The target is a stress-response A/B barrel domain-containing protein from an Actinomycetes bacterium.

Target sequence: MAGQVQHIVLLKFPSELSEDDVAEMYAHVRSWPDQIPGFTKLRLGRDVSGRSLGYQYLLVTEFDSEEALQAYFPHPVHQSFAQWVHSRGTEVLAFDYALDEGSLLAGD

Starting minibinder: DDDDDDDDDLEEFRRLFEQLKSMDSDDPEWEEVAERMQDFYQSAVYKAANGGGKKSQRMLMKIRRMLSTMAREPKNFPPDNDPFRYLIVLILL

The predicted pose of the binder on its target:
């Protein structure tokens, strides 16, 4: 718990992805835990609210340390995904926070 | 904190960063400056992955933080397959 960090990304594609593109995107992310150390959470999901201002997908990552997060960014399988995302004209919005007592509201 | 060893590399990156922020994206030099920044970032990634130690990792984190602030000014980015937009995606994703 101490030292954990969440890195959260909203993804906005300029047009609706095909079913094959969606499957490819999920396959990229699903492959990460076998190759990138330090994940304590990994989720990818589609917006169901219609209130996201055009962002269609949410990527949630959580790492056991800031060091693990910093190693994730340059990792080759993440770079492959970044290339895939970029080639589709995607806009991204990132939000990171540390999991500490100041970040938790329940269970204290 | 070191005052004059690898700080020359970070200072050069900072100069390129400030130069790019002051340019219009249709400036003919924009793509060249952005490519130099991408090359600098890739070199920093290589050093951090290949025995550069904690100093190299801190330098890489500082570079990423500076680049992420440019994501807040999309009017300054060319709309198409530019190397800089890829770099911004990579460090945000």
């Amino acid at each position: 718990m101490a030292g954990q960090v969440q890195h959260i990304v909203l993804l906005k594609f300029p047009s609706e992805l095909s079913e094959d593109d969606v499957a490819e995107m999920y396959a990229h992310v699903r492959s990460w835990p076998d190759q990138i150390p330090g994940f304590t959470k990994l989720r990818l999901g589609r917006d169901v609210s219609g209130r996201s201002l055009g962002y269609q997908y949410l990527l949630v990552t959580e790492f056991d340390s800031e060091e693990a997060l910093q190693a994730y960014f340059p990792h080759p399988v993440h770079q492959s995904f970044a290339q895939w995302v970029h080639s589709r004209g995607t806009e991204v919005l990132a939000f990171d926070y540390a999991l500490d007592e100041g970040s938790l509201l329940a269970g204290d | 904190d070191d005052d004059d060893d690898d700080d020359d590399d970070l200072e050069e990156f900072r100069r390129l960063f400030e130069q790019l922020k002051s340019m219009d994206s249709d400036d003919p030099e924009w793509e060249e400056v952005a490519e130099r920044m991408q090359d600098f970032y890739q070199s920093a990634v290589y050093k951090a992955a290949n025995g550069g130690g904690k100093k190299s990792q801190r330098m890489l984190m500082k570079i990423r933080r500076m680049l992420s602030t440019m994501a807040r000014e999309p009017k300054n980015f060319p709309p198409d397959n530019d190397p800089f937009r890829y770099l911004i995606v990579l460090i945000l994703l």

All structures and binding changes here are computed by a model, not measured.

Problem: The first step mutates the starting binder's Arg85 to Glu and Leu92 to Phe. Arg85 grazes target His86, while Leu92 rests against target Val92 and Ala94. Is predicted binding enhanced?

Solution: No, it is greatly diminished, and the model cannot place the binder reliably. The charge reversal, the larger ring or both may be responsible. The starting design remains the reference, on which each step builds until a better design replaces it.

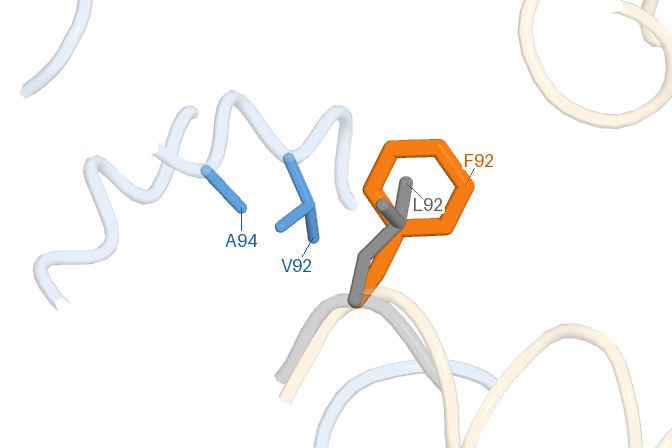
Binder Leu92 to Phe near target Val92 and Ala94, with the old side chain gray, the new one orange and target residues blue. The close-ups each come from a single predicted structure, whose polar contacts are dashed; the text goes by what most predictions agree on, which may be fewer bonds.

Problem: Binder Trp30, in helix 2, has no lasting contact with the target. Does mutating Trp30 to Phe push predicted affinity up or down?

Solution: Down, and the binding arrangement becomes uncertain. Contacts do not explain this, though the larger ring may support the binder's own fold. Trp30 stays.

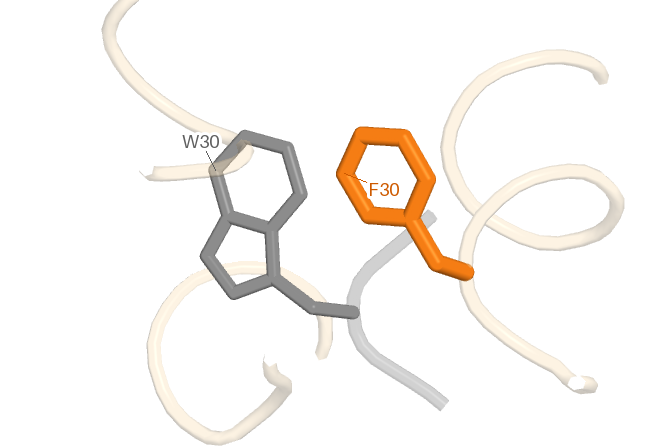
Binder Trp30 to Phe, overlaid on the reference pose, with no target residue near enough to draw.

Problem: Binder Leu90, in helix 4, lies against target Gln79 and Ala82. Suppose we mutate Leu90 to Tyr. Is that an upgrade for predicted binding?

Solution: No, a downgrade, with no dependable model of the complex. A bulky, rigid ring may fit poorly against this target helix. The reference stands.

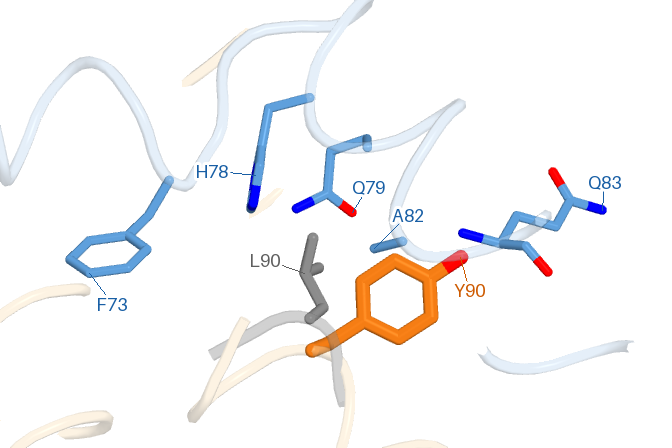
Binder Leu90 to Tyr among target Phe73, His78, Gln79, Ala82 and Gln83.

Problem: Binder Ile91, in helix 4, only brushes target Phe73. With Ile91 mutated to Val, is the binder expected to hold on more firmly?

Solution: No, about as firmly as before. Valine brushes the same ring, suggesting that the missing methyl group contributes little. The mutation is not kept.

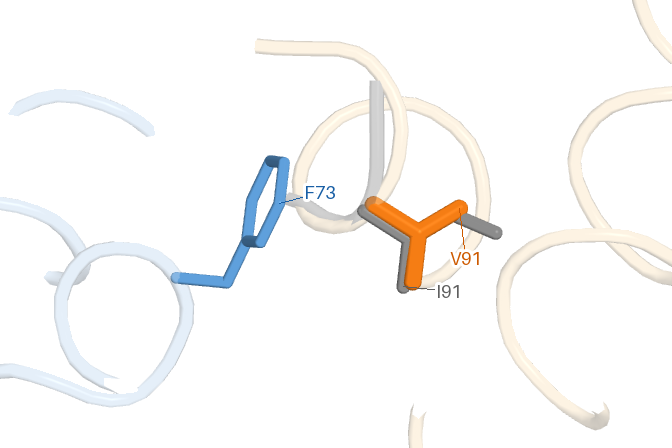
Binder Ile91 to Val beside target Phe73.

Problem: This step mutates binder Tyr86 to Gln and Leu93 to Ile. Tyr86, in helix 4, hydrogen-bonds to the backbone of target Gln79 and touches Ala82, Gln83 and His86. The terminal Leu93 nestles against target Phe81, Ala82 and Val85, its backbone hydrogen-bonding to His7, Tyr72 and His78. Is the pair harmful or helpful to the modelled complex?

Solution: Very harmful, leaving no trustworthy pose, so both are discarded. Glutamine gives up an aromatic surface, and isoleucine's branch near the backbone may unseat the terminus; either could account for the loss.

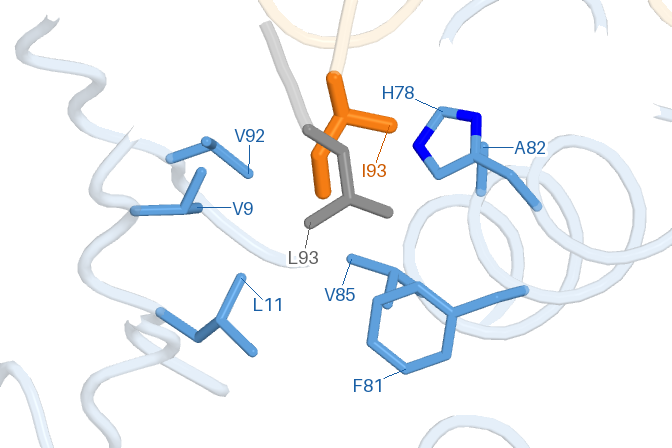
Binder Leu93 to Ile among target Val9, Leu11, His78, Phe81, Ala82, Val85 and Val92.

Problem: In binder helix 3, this step mutates Gln57 to Met and Leu60 to Phe. Gln57 just reaches target Glu67, and Leu60 has no consistent target partner. Does the variant enhance predicted binding?

Solution: Yes, and it becomes the reference. Met57 lies against target Gln70, Ala71 and Pro74, and Phe60 against Phe73 and Pro74. Covering this largely nonpolar patch probably helps, though the mutations cannot be credited separately. Elsewhere, binder Val45, Ala48 and Arg85 gain contacts, while Tyr86 and Leu90 lose some.

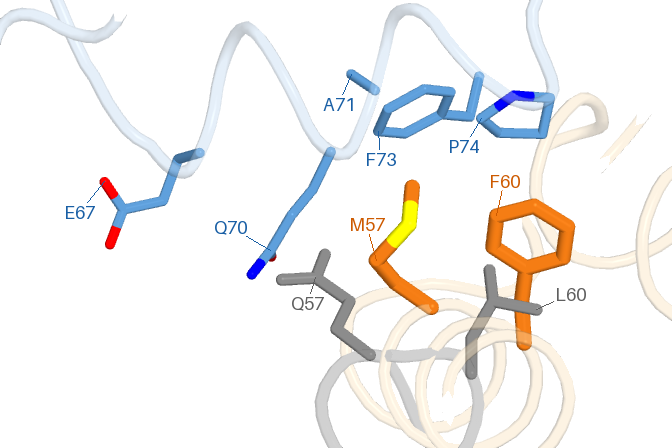
Binder Gln57 to Met and Leu60 to Phe, with target Glu67, Gln70, Ala71, Phe73 and Pro74.

Problem: Consider mutating binder Met57 to Val and Asp82 to Ala. Met57 covers target Gln70, Ala71 and Pro74, while Asp82, in a loop, hydrogen-bonds to target His86. In your opinion, does computed affinity go up or down?

Solution: Far down, and the binder's placement becomes doubtful. Valine may be too short to replace methionine, and alanine cannot make aspartate's hydrogen bond. Neither is carried forward.

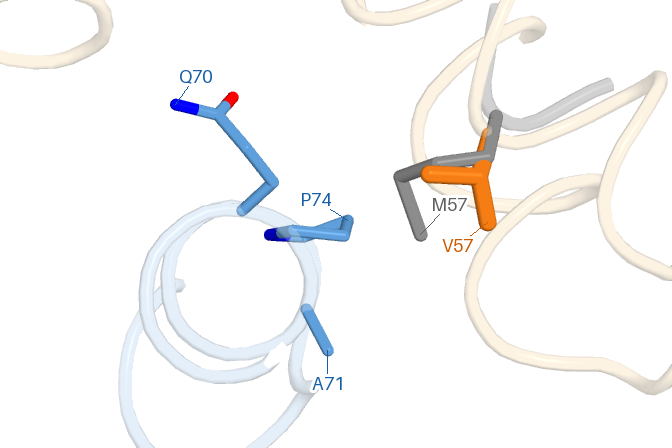
Binder Met57 to Val near target Gln70, Ala71 and Pro74.

Problem: Suppose someone mutates Phe84 to Tyr and Leu90 to Met in binder helix 4. Phe84 makes no persistent target contact, and Leu90 now only skims target Gln79 and Ala82. Would predicted binding get an upgrade?

Solution: Yes, an upgrade, and both join the reference. Met90 settles against target Ala82 and Gln83, while Tyr84 still has no regular partner. Binder Leu93 gains target Val9, although binder Tyr86 and Val89 lose some packing. Flexible methionine may fit where tyrosine seemed not to, but position 84 could contribute indirectly.

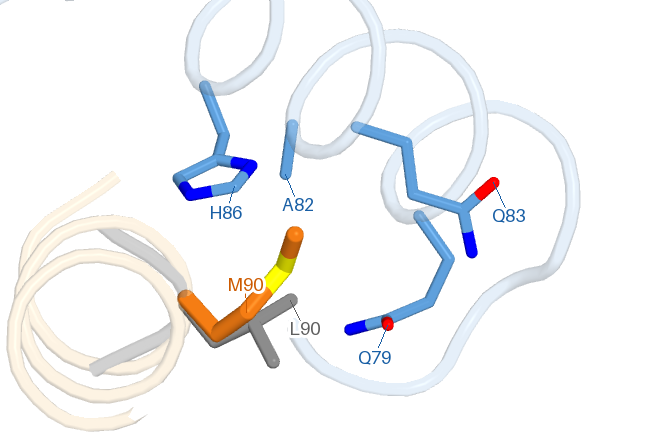
Binder Leu90 to Met beside target Gln79, Ala82, Gln83 and His86.

Problem: Binder Asp82 hydrogen-bonds to target His86, and binder Ile91 now lacks a stable target contact. After mutating Asp82 to Ser and Ile91 to Ala, would the modelled binder hold on more firmly?

Solution: Yes, more firmly, giving a new reference. Ser82 merely grazes His86 and Ala91 stays disengaged, so local contacts do not explain the gain. The smaller side chains may let the binder resettle: its Tyr41 now hydrogen-bonds to target Gln79, its Met61 meets target Phe73, and its Ala49 shifts from target Pro76 to Pro74. The terminal hydrogen bond to target Tyr72 is lost.

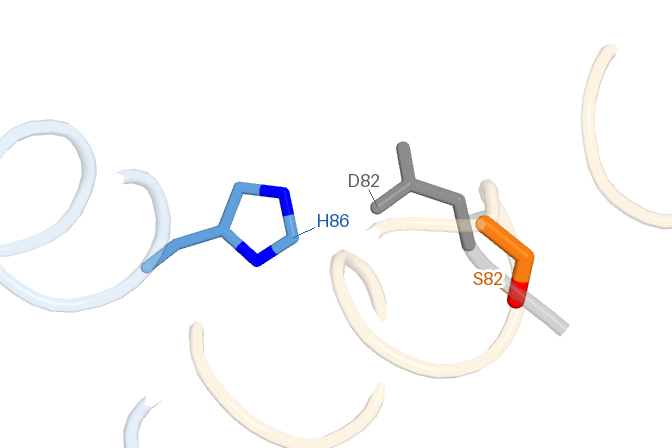
Binder Asp82 to Ser next to target His86.

Problem: This step mutates binder Asp27 to Ser and Ala48 to Val. Asp27 sits in a loop without engaging the target, while Ala48, in helix 2, touches target Pro74. Is this harmful or helpful to predicted binding?

Solution: Neither; it is roughly neutral, and the reference stands. Val48 still meets Pro74, but binder Val45 and Ala49 lose it, so the added bulk seems only to redistribute packing.

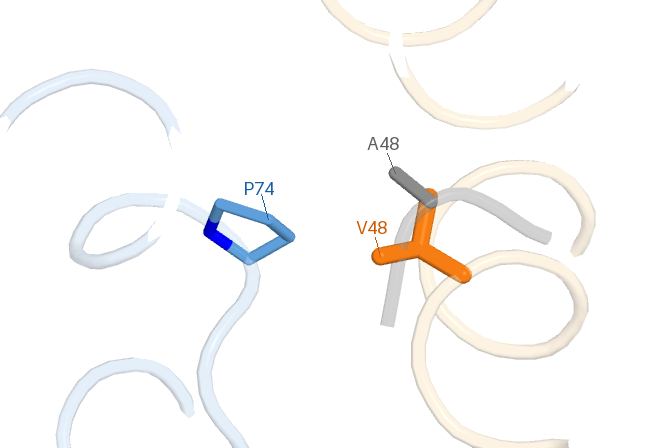
Binder Ala48 to Val beside target Pro74.

Problem: Binder Met57 and Phe60 together cover target Gln70, Ala71, Phe73 and Pro74. Is computed binding enhanced by mutating Met57 to Ser and Phe60 to Trp?

Solution: No, it is sharply diminished, and both are dropped. Trp60 retains Phe73 and Pro74, but Ser57 loses hold of the target, and binder Met61 leaves Phe73. Losing methionine's nonpolar reach is a plausible cause, as with valine earlier, though tryptophan may also crowd its neighbours.

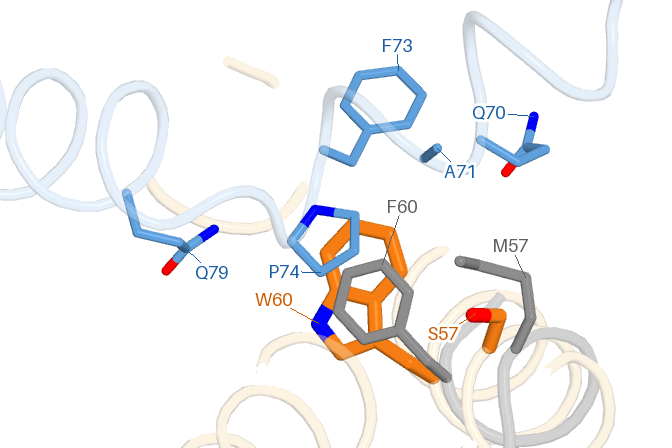
Binder Met57 to Ser and Phe60 to Trp, with target Gln70, Ala71, Phe73, Pro74 and Gln79.

Problem: In binder helix 3, Phe60 and Arg64 both lean on target Phe73, and Phe60 also meets target Pro74. Would you expect mutating Phe60 to Val and Arg64 to Val to push affinity up or down?

Solution: Steeply down, the model predicts. Val60 keeps only Pro74, and Val64 finds no lasting partner. Both side chains are probably too short to cover Phe73, and valine also tends to destabilize helices. The reference is unchanged.

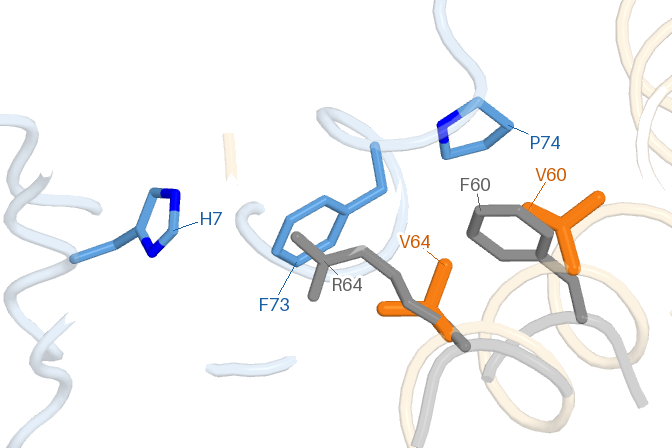
Binder Phe60 to Val and Arg64 to Val near target His7, Phe73 and Pro74.

Problem: Suppose we mutate binder Tyr41 to Ala and Arg64 to Trp. Tyr41, in helix 2, hydrogen-bonds to target Gln79, and Arg64 lies along target Phe73. Is that an upgrade for modelled binding?

Solution: No, a large downgrade, so neither is kept. Ala41 loses the hydrogen bond, and although Trp64 touches Phe73, binder Met61 no longer does. The missing tyrosine, crowding by tryptophan or the lost charge could each matter.

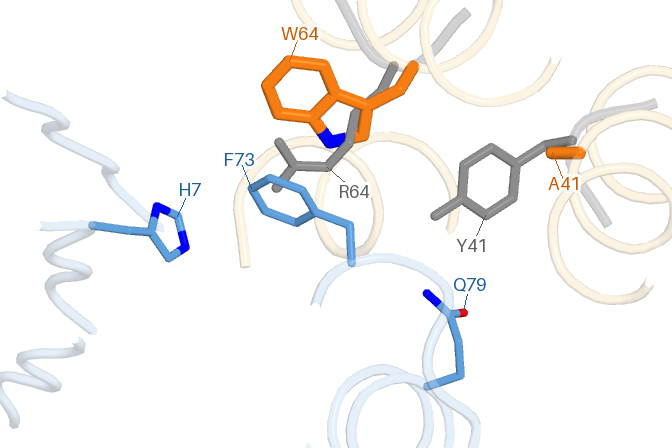
Binder Tyr41 to Ala and Arg64 to Trp, with target His7, Phe73 and Gln79.

Problem: Binder Phe77, in a loop, rests against target Glu91. With Phe77 mutated to Arg, would the predicted hold be firmer?

Solution: No, about as firm as before, and Phe77 stays. Despite their opposite charges, Arg77 hardly reaches Glu91, suggesting that this contact matters little.

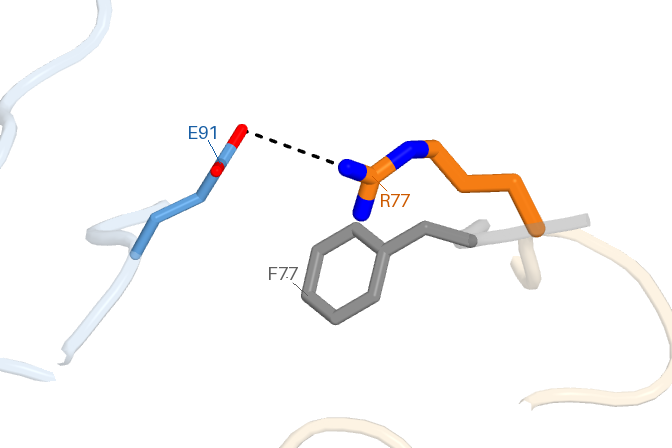
Binder Phe77 to Arg near target Glu91.

Problem: Binder Leu92, in helix 4, contacts Val92 and Ala94 on a target strand. Is mutating Leu92 to Ile harmful or helpful to the predicted complex?

Solution: Neither, so the reference keeps leucine. Ile92 retains those partners and adds the target's own Leu93, while binder Phe77 loses target Glu91. A nonpolar side chain of the same size apparently serves equally well.

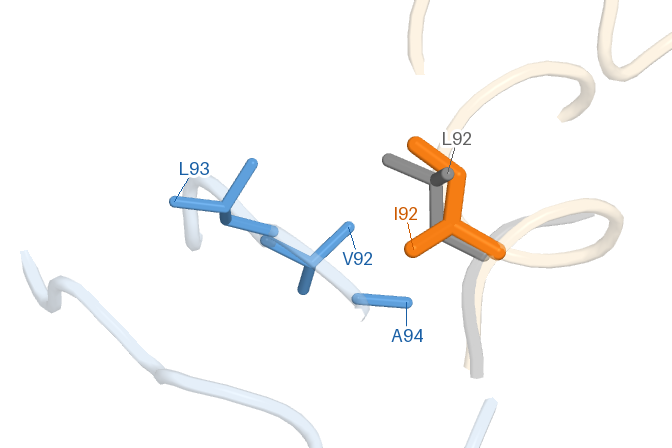
Binder Leu92 to Ile against target Val92, Leu93 and Ala94.

Problem: Binder Val89, in helix 4, touches target His86 and Val92. Does mutating Val89 to Thr enhance predicted binding?

Solution: Yes, it is enhanced, and this becomes the reference. Thr89 keeps His86 but not Val92, and the backbone of binder Asn81 now hydrogen-bonds to His86. Binder Phe77 and Arg85 lose their contacts with target Glu91 and Gly89, respectively. Threonine has valine's shape with a hydroxyl, which may suit the polar histidine, although no direct hydrogen bond appears.

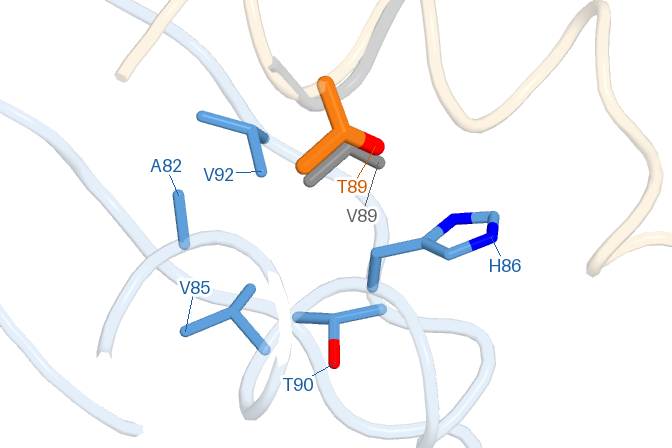
Binder Val89 to Thr among target Ala82, Val85, His86, Thr90 and Val92.

The best design carries Gln57 to Met, Leu60 to Phe, Asp82 to Ser, Phe84 to Tyr, Val89 to Thr, Leu90 to Met and Ile91 to Ala. It is predicted to bind far better than the start, with a confidently modelled interface.

Final sequence: DDDDDDDDDLEEFRRLFEQLKSMDSDDPEWEEVAERMQDFYQSAVYKAANGGGKKSMRMFMKIRRMLSTMAREPKNFPPDNSPYRYLITMALL

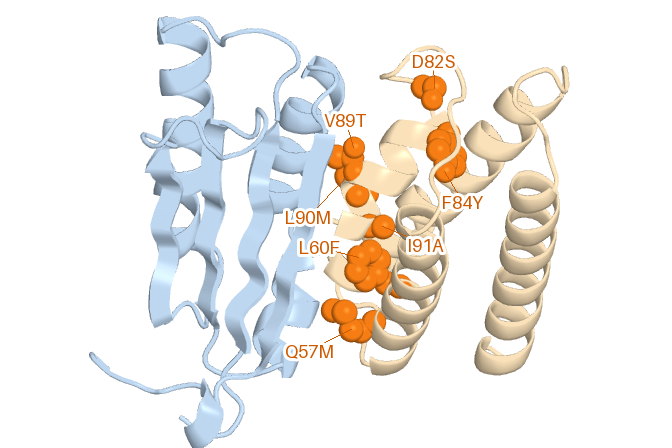
The final complex, with the target pale blue, the binder pale orange and side chains that differ from the start as orange spheres.

The predictions favor a binder that covers the target helix around Phe73 and Pro74 with long or aromatic side chains: Met57, Phe60, Met61 and Arg64. The binder's smaller Val45, Ala48 and Ala49 sit alongside, and its Tyr41 hydrogen-bonds to target Gln79.

They also favor aliphatic side chains at the binder's end: flexible Met90 against target Ala82 and Gln83, leucine or isoleucine at 92 against the target strand, and a terminal Leu93 whose backbone bonds to target His7 and His78. Around target His86, the preferred binder residues are aromatic Tyr86 and small, polar Thr89, the only gain traced to a single mutation.

The predictions argue against Phe at binder position 30 and Tyr at 90. Less certainly, because these mutations come in pairs, they discourage shortening residues 41, 57, 60 or 64, putting larger rings at 60, 64 or 92, reversing the charge at 85, and introducing Gln86 or Ile93.